# Nanobody substitutions against TAN1 from Xanthobacter

The target, tRNA(Ser,Leu) C12 N-acetylase TAN1 (possibly a single domain of it): MSSREPAAHRDGSSPVRPHHSSYRLAVAAEPATNLLLRLLEPFVIHDVLPGRIDCRTDADTLTVTIEFAAEEAVAVRLGQRLGVMVGVRRVDLATAEETAQMRAA

The starting nanobody, 123 residues long: QVQLQESGGGLVQAGGSLRLSCAASGQTSSLKSVGWFRQAPGKEREFVALIILRSDSTYYADSVQGRFTISRDNAETTVYLQMNSLKPEDTAVYYCAAAKRPRAFTEDDYPYWGQGTQVTVSS

The predicted pose of the binder on its target:
Amino acid sequence: MSSREPAAHRDGSSPVRPHHSSYRLAVAAEPATNLLLRLLEPFVIHDVLPGRIDCRTDADTLTVTIEFAAEEAVAVRLGQRLGVMVGVRRVDLATAEETAQMRAA
Amino acid sequence: QVQLQESGGGLVQAGGSLRLSCAASGQTSSLKSVGWFRQAPGKEREFVALIILRSDSTYYADSVQGRFTISRDNAETTVYLQMNSLKPEDTAVYYCAAAKRPRAFTEDDYPYWGQGTQVTVSS
């Protein structure tokens, strides 16, 4: 830790770790050449590295699925930021578990 | 088929409070989330808040964070939006919307909509 606090040490306790879950962001957007770059900018800002990006273009829609791990607050912020971008039509965020449940239904 | 009905809109002075209600009926067992959107005159409809029906987790637009609270009645499929510290810029038609997905942040994500209820905040 580049700036660890000395007072955080204690008994057999480990350093505090954030609660990360696996998320899937699904985006439908206008097919513009700069859109994928714009979708990734918030990930850089929040220091979140996507584990998988799927991008598919048809006649009038760019569909992007981004899988990543993050704390819930960060994942929600990412979804909100993408949802207000010009050219983005739909954004939904689900955990890996929620995605599996929707597919099984 | 799901039907949504908003109520509780009205005229209120700046700094006041209102509580909106959204009653859901029909085939509600498939719903995963309920959200509130609003549309001011001449503006696009914008996301306000959402609640995940399974977990009661809530999420808010930055413009209302700390002032608005979304909640629901577990015994009935009624969702509430408590609006405190209202400002004239909160004046809009407020819409309840419901989705079969947990976290949906654009209006196009929502297949079911109410008719809207007017909220007017005077200075």
């Amino acid at each position: 830790m580049s700036s660890r606090e000395p007072a955080a040490h204690r008994d057999g306790s480990s350093p505090v770790r954030p609660h990360h879950s696996s998320y899937r962001l699904a985006v439908a957007a206008e097919p513009a050449t700069n859109l994928l770059l714009r979708l990734l900018e918030p990930f850089v800002i929040h220091d979140v590295l996507p584990g998988r990006i799927d991008c598919r273009t048809d006649a009038d829609t760019l569909t992007v699925t981004i899988e990543f791990a993050a704390e819930e607050a960060v994942a929600v912020r990412l979804g909100q930021r993408l949802g207000v971008m010009v050219g983005v039509r739909r954004v939904d965020l689900a955990t890996a578990e929620e995605t599996a449940q929707m597919r099984a239904a | 088929q799901v039907q949504l009905q908003e109520s509780g809109g009205g005229l209120v002075q700046a700094g006041g409070s209102l509580r909106l209600s959204c009653a859901a009926s029909g085939q509600t067992s498939s719903l995963k989330s309920v959200g509130w959107f609003r549309q001011a005159p001449g503006k696009e409809r914008e996301f306000v808040a959402l609640i995940i029906l399974r977990s009661d987790s809530t999420y808010y637009a930055d413009s209302v964070q700390g002032r608005f609270t979304i909640s629901r009645d577990n015994a009935e499929t009624t969702v509430y939006l408590q609006m405190n510290s209202l400002k004239p810029e909160d004046t809009a038609v407020y819409y309840c919307a419901a989705a079969k997905r947990p976290r949906a942040f654009t209006e196009d994500d929502y297949p079911y909509w109410g008719q809207g209820t007017q909220v007017t905040v005077s200075s």

The site on the target combined a helical face (Glu72, Val76, Gly79, Gln80, Gly83), a strand running from Arg89 to Thr95, and a further helical stretch including Glu98 and Met102. Numbering is sequential along each chain and follows no antibody scheme. All structures and binding effects here came from computation, and none was measured.

Each candidate made one substitution in the incumbent, the best design up to that point, and was compared with it.

## Arginine 103 to serine

Changing arginine 103 to serine was predicted to lower affinity. This CDR3 arginine had packed against the target's Leu93, hydrogen-bonded to its backbone and formed a salt bridge with Glu98. The candidate had no reliable pose, but serine plausibly lacked the reach and charge for that role.

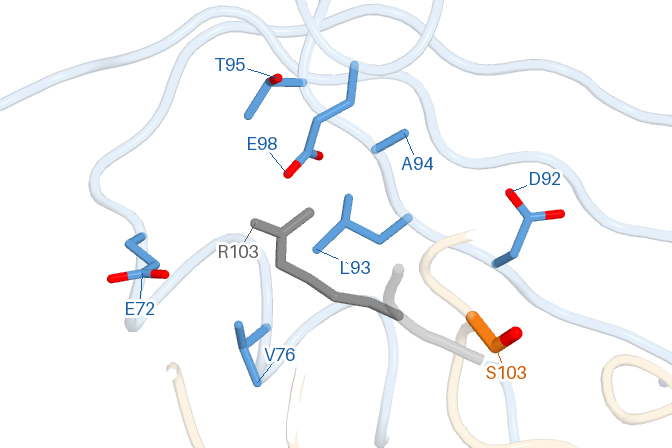
Arginine 103 (gray) to serine (orange), overlaid on the incumbent's pose, with target residues including Leu93 and Glu98 in blue. Only one of the repeated predictions is pictured each time, with dashes for its possible hydrogen bonds; some don't hold up in repeat predictions, and the text doesn't count them.

## Arginine 101 to serine

Checked in silico, arginine 101 to serine looked like a downgrade. Arg101, also in CDR3, had rested against the target's Asp92 in a salt bridge. A short, neutral side chain could not supply that pairing, and the complex could not be modelled with confidence.

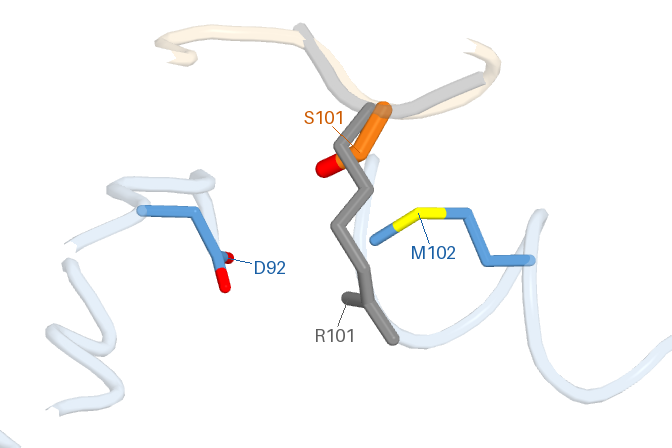
Arginine 101 to serine, overlaid on the incumbent's pose near target Asp92 and Met102.

## Arginine 103 to tyrosine

Arginine 103 to tyrosine appeared to impair predicted binding. Tyrosine offered bulk and a hydrogen-bonding tip, but no positive charge for the target's Glu98. No dependable pose emerged, and size alone seemed a poor replacement for arginine.

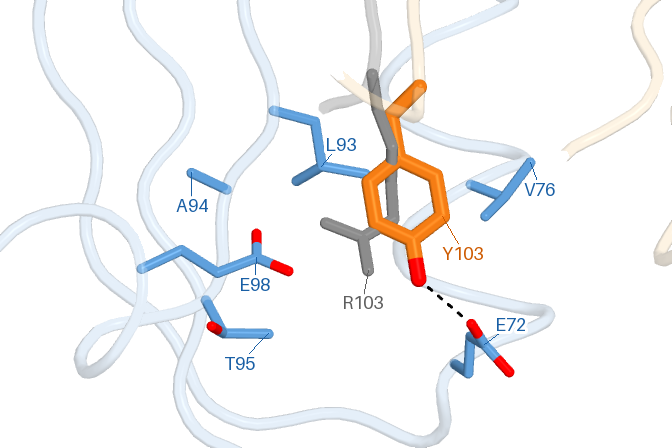
Arginine 103 to tyrosine beside target Leu93, Ala94 and Glu98.

## Arginine 101 to tyrosine

For the arginine 101 to tyrosine candidate, computed affinity fell relative to the incumbent. Its placement was uncertain. Like serine, tyrosine removed the charge facing the target's Asp92, a possible common cause.

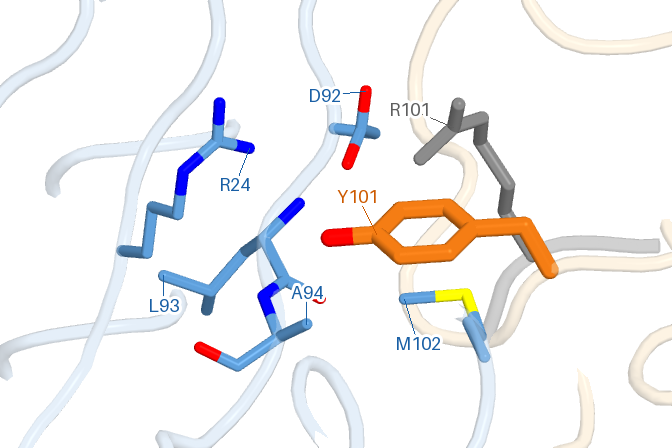
Arginine 101 to tyrosine, overlaid on the incumbent's pose near target Arg24, Asp92 and Met102.

## Tyrosine 59 to phenylalanine

Put simply, tyrosine 59 to phenylalanine made the modelled binder stick less tightly. In CDR2, Tyr59 had lain against the target's Glu72 and Val76 and hydrogen-bonded to Glu72. The candidate's pose was unresolved, but since phenylalanine lacks only the hydroxyl, that hydrogen bond probably mattered.

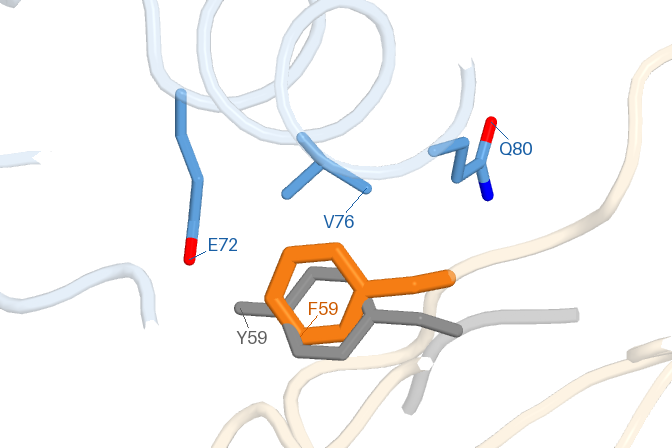
Tyrosine 59 to phenylalanine with target Glu72, Val76 and Gln80.

## Alanine 104 to valine

With alanine 104 changed to valine, affinity was expected to drop. Ala104, in CDR3, had only grazed the target's Val91 and Asp92, and valine yielded no trustworthy pose. Light contact need not mean spare room: a branched side chain may have crowded the strand or constrained the loop.

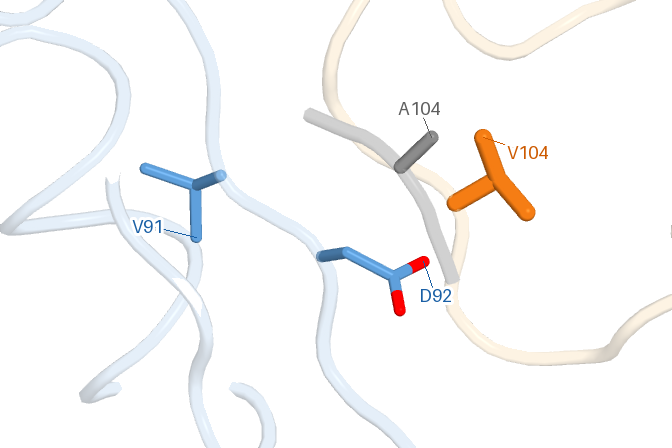
Alanine 104 to valine next to target Val91 and Asp92.

## Threonine 106 to phenylalanine

Threonine 106 to phenylalanine came out of the calculation as a step down. This CDR3 threonine had nestled among the target's Gly83, Arg89, Arg90 and Val91, hydrogen-bonding to the Arg89 backbone. The candidate could not be placed confidently; a ring with no hydroxyl was probably too large and too nonpolar there.

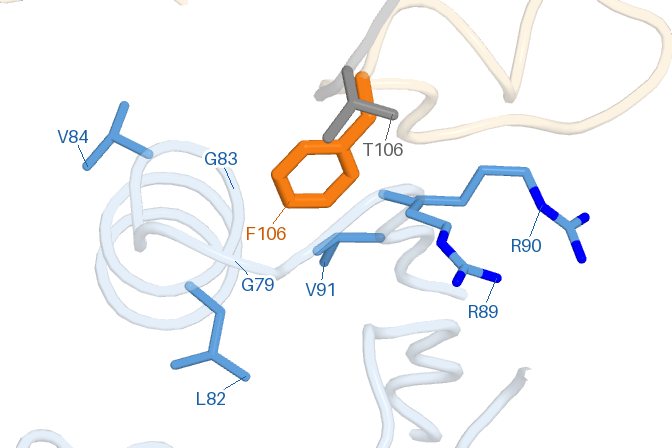
Threonine 106 to phenylalanine, overlaid on the incumbent's pose among target Gly83, Arg89, Arg90 and Val91.

## Glutamate 107 to arginine

Glutamate 107 to arginine appeared to improve predicted binding, and this candidate became the incumbent. Neither side chain at this CDR3 position made a lasting contact with the target, so contacts did not explain the gain. Reversing the charge may have altered the loop's shape or its longer-range electrostatics.

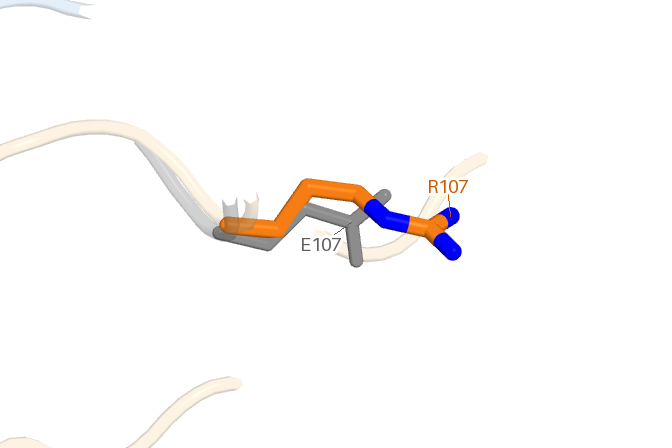
Glutamate 107 to arginine, with no target residue near enough to draw.

## Threonine 106 to arginine

For the threonine 106 to arginine candidate, computed affinity fell sharply against the new incumbent. No credible pose was found. Arginine, like phenylalanine, was probably too big for threonine's niche, and it also brought positive charge toward the target's Arg89 and Arg90.

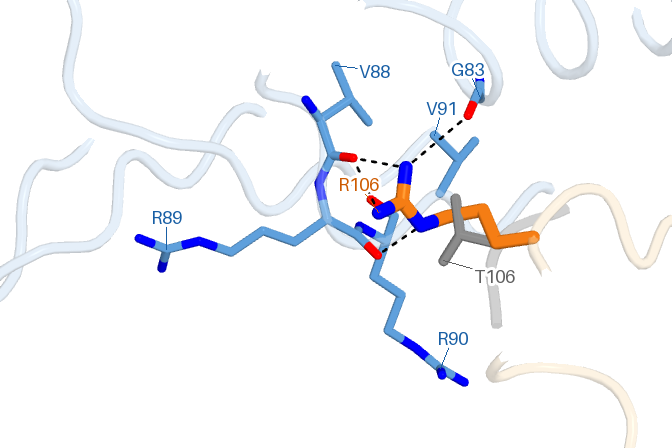
Threonine 106 to arginine near target Gly83, Arg89, Arg90 and Val91.

## Alanine 104 to phenylalanine

In short, alanine 104 to phenylalanine made the modelled binder hold on much less tightly. The binding arrangement was again uncertain. Together with valine, this suggested that the spot beside the target's Val91 and Asp92 did not welcome added bulk.

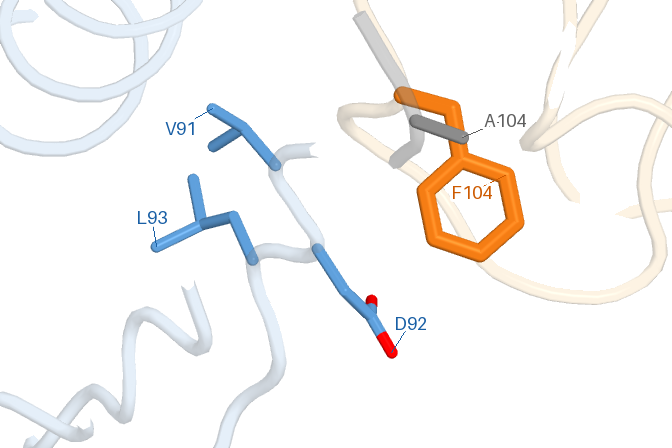
Alanine 104 to phenylalanine beside target Val91, Asp92 and Leu93.

## Arginine 103 to asparagine

Once the binder carried arginine 103 to asparagine, its predicted affinity dropped steeply. The model settled on no firm pose. Asparagine can donate hydrogen bonds, but it shared with serine and tyrosine an inability to form the salt bridge to the target's Glu98, pointing to a need for a long, positive side chain.

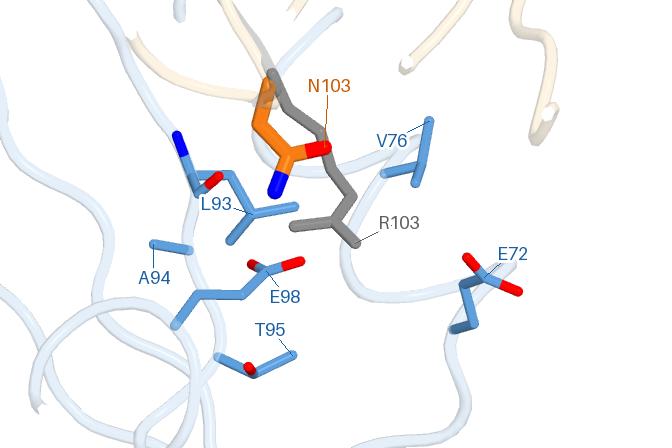
Arginine 103 to asparagine, overlaid on the incumbent's pose near target Leu93 and Glu98.

## Aspartate 109 to serine

Checked in silico, aspartate 109 to serine looked like an upgrade, and it joined Arg107 in the incumbent. Asp109, in CDR3, had packed against the target's Arg90 and Val91 and hydrogen-bonded to the Val91 backbone, but its negative charge sat close to the target's Asp92. Serine gave up those contacts and hydrogen-bonded to Asp92 instead. Turning a repulsion into an attraction was the likely benefit.

Elsewhere, the binder's Phe105 gained packing against target Leu93 and its Thr106 gained a hydrogen bond to the Val91 backbone, while its Tyr59 stopped packing against Glu72.

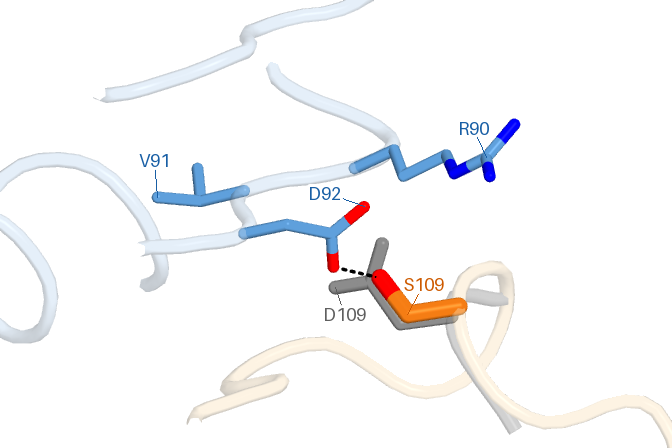
Aspartate 109 to serine with target Arg90, Val91 and Asp92.

## Proline 102 to isoleucine

Proline 102 to isoleucine appeared to weaken predicted binding. This CDR3 proline had touched the target's Ala94, Glu98 and Met102, whereas isoleucine kept only Glu98. The smaller footprint was a possible cause, though one substitution could not establish that.

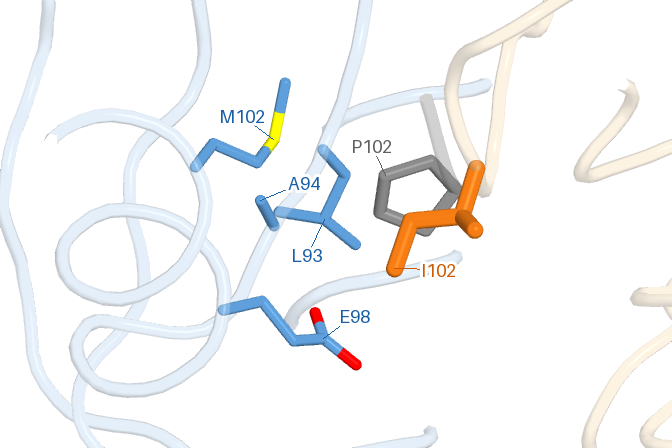
Proline 102 to isoleucine near target Ala94, Glu98 and Met102.

## Phenylalanine 105 to isoleucine

For the phenylalanine 105 to isoleucine candidate, computed affinity declined. In CDR3, Phe105 had bridged helix and strand, packing against the target's Val76, Gly79, Gln80 and Leu93 while its backbone paired with that of Val91. Isoleucine lost both Val76 and the backbone pairing.

The binder's Pro102 also lost target Ala94 and Met102, and its Arg103 lost a hydrogen bond to the Leu93 backbone. New contacts from Tyr59 and Arg103 to target Glu72, and from Ser109 to the Val91 backbone, evidently did not compensate.

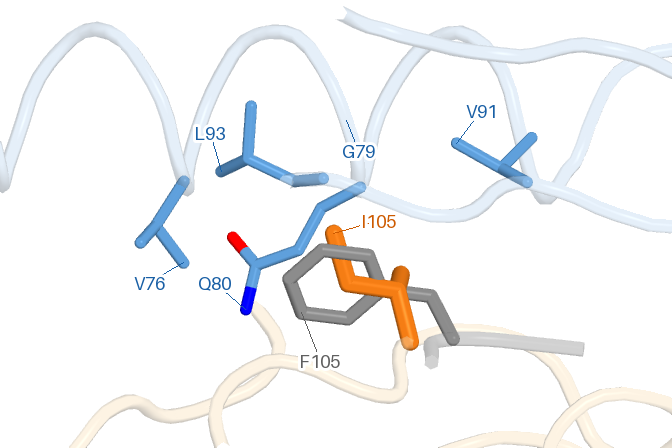
Phenylalanine 105 to isoleucine among target Val76, Gly79, Gln80, Val91 and Leu93.

## Proline 102 to histidine

Put simply, proline 102 to histidine left the modelled binder sticking about as tightly as before, and proline stayed. Histidine, like isoleucine, touched only the target's Glu98, so losing Ala94 and Met102 was not necessarily costly. A polar ring might suit a glutamate neighbor better, but the contacts did not explain the difference.

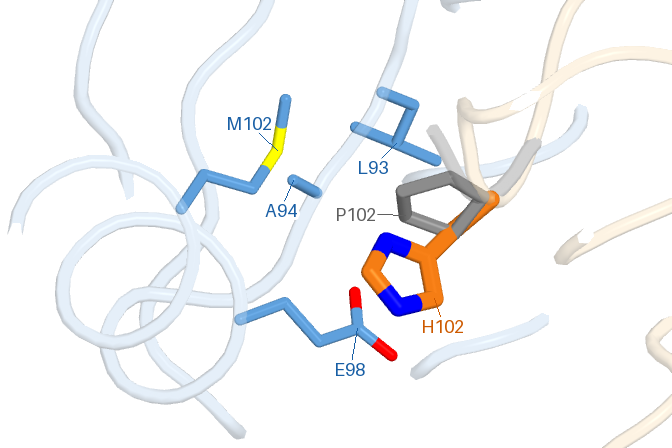
Proline 102 to histidine near target Ala94, Glu98 and Met102.

## Phenylalanine 105 to leucine

With phenylalanine 105 changed to leucine, affinity was expected to fall. Leucine preserved the backbone pairing with the target's Val91 and packed against Gly79 and Val91, but lost Val76, Gln80 and Leu93. The binder's Thr106 also stopped packing against target Arg89, while Tyr59, Arg103 and Ser109 made the same gains as with isoleucine. Both aliphatic replacements missed Val76, suggesting that the ring's reach mattered.

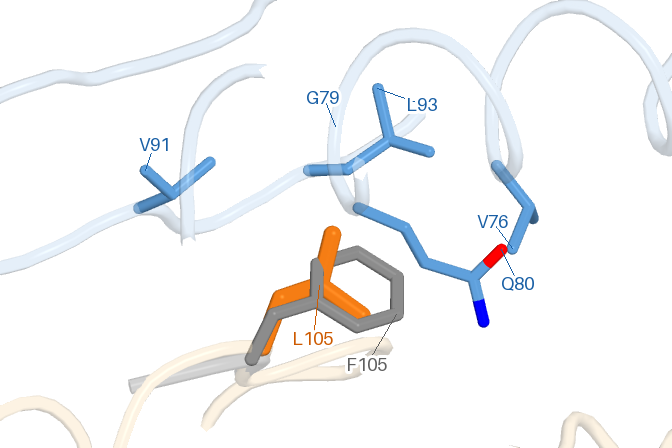
Phenylalanine 105 to leucine among target Val76, Gly79, Gln80, Val91 and Leu93.

## Phenylalanine 105 to serine

In the calculation, phenylalanine 105 to serine looked like a major downgrade. It left no convincing pose. Small, polar serine presumably could not cover the surface between the target's Val76 and Leu93, which the aliphatic side chains had at least partly filled.

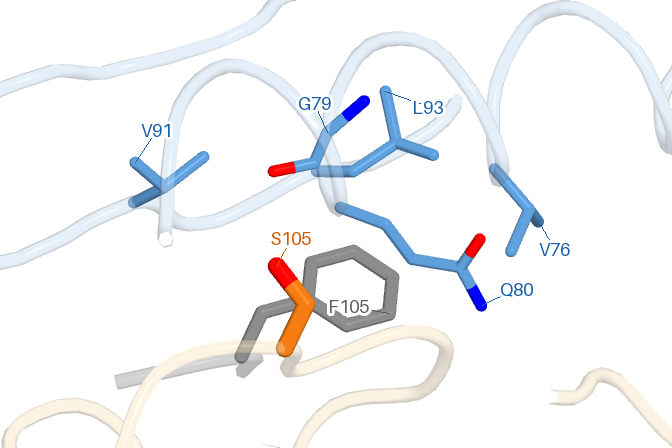
Phenylalanine 105 to serine with target Val76, Gly79, Gln80 and Leu93.

## Alanine 104 to glycine

Alanine 104 to glycine appeared to improve predicted binding greatly, and the candidate became the incumbent. Glycine, like alanine, only brushed the target's Val91 and Asp92, but the binder's Ser109 gained a hydrogen bond to the Val91 backbone. Removing the methyl group may have let the loop settle better against the strand, through extra room or backbone freedom. That reading also fitted the losses with valine and phenylalanine.

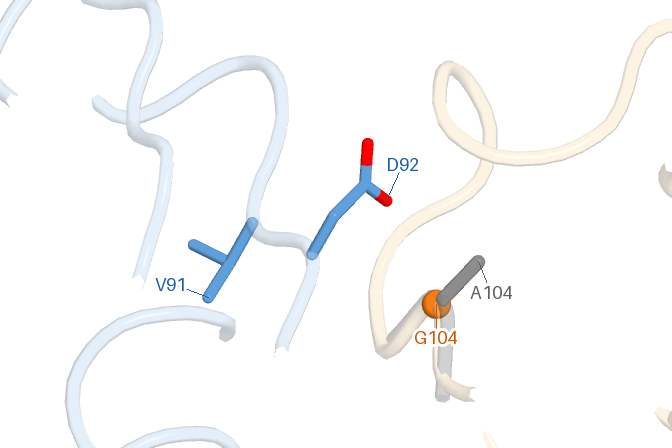
Alanine 104 to glycine next to target Val91 and Asp92.

## Aspartate 56 to glycine

For the aspartate 56 to glycine candidate, computed affinity stayed about level, and the substitution was not kept. Neither residue at this CDR2 position made sustained contact with the target, consistent with the lack of effect.

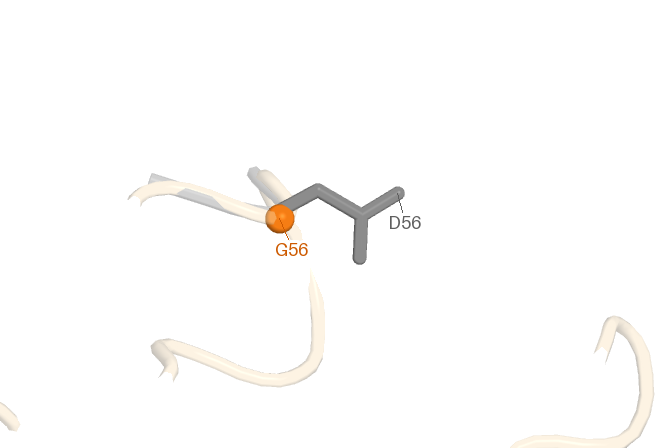
Aspartate 56 to glycine, with no target residue within drawing range.

## The final design

The best design combined glutamate 107 to arginine, aspartate 109 to serine and alanine 104 to glycine. It was predicted to bind far better than the starting nanobody, with a confidently modelled interface.

Its sequence: QVQLQESGGGLVQAGGSLRLSCAASGQTSSLKSVGWFRQAPGKEREFVALIILRSDSTYYADSVQGRFTISRDNAETTVYLQMNSLKPEDTAVYYCAAAKRPRGFTRDSYPYWGQGTQVTVSS

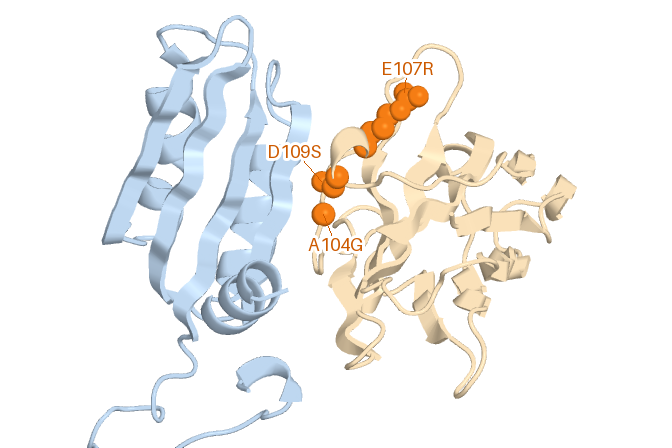
The final complex, with the target pale blue, the binder pale orange and the side chains that differ from the start as orange spheres.

## What this target wants from a binder

The predictions favored a CDR3 lying along the target's strand, with backbone hydrogen bonds from binder Arg103 to Leu93 and from binder Phe105 to Val91. Position 103 did best with a long, positive side chain for target Glu98, position 105 with an aromatic ring spanning target Val76 to Leu93, and position 106 with compact, polar threonine. In CDR2, Tyr59 was favored with its hydroxyl intact for target Glu72.

Around that core, the models preferred glycine at binder position 104, a small, neutral hydrogen-bond donor at 109 for target Asp92, and arginine over glutamate at 107. Position 102 tolerated proline or histidine. Arginine was also preferred at 101, although in the final model it lay near the like-charged target Arg90 and no longer paired with Asp92, leaving its role uncertain.

The predictions argued against bulk at binder positions 104 and 106, smaller side chains at 105, neutral replacements at 101 and 103, and a negative charge beside the target's Asp92.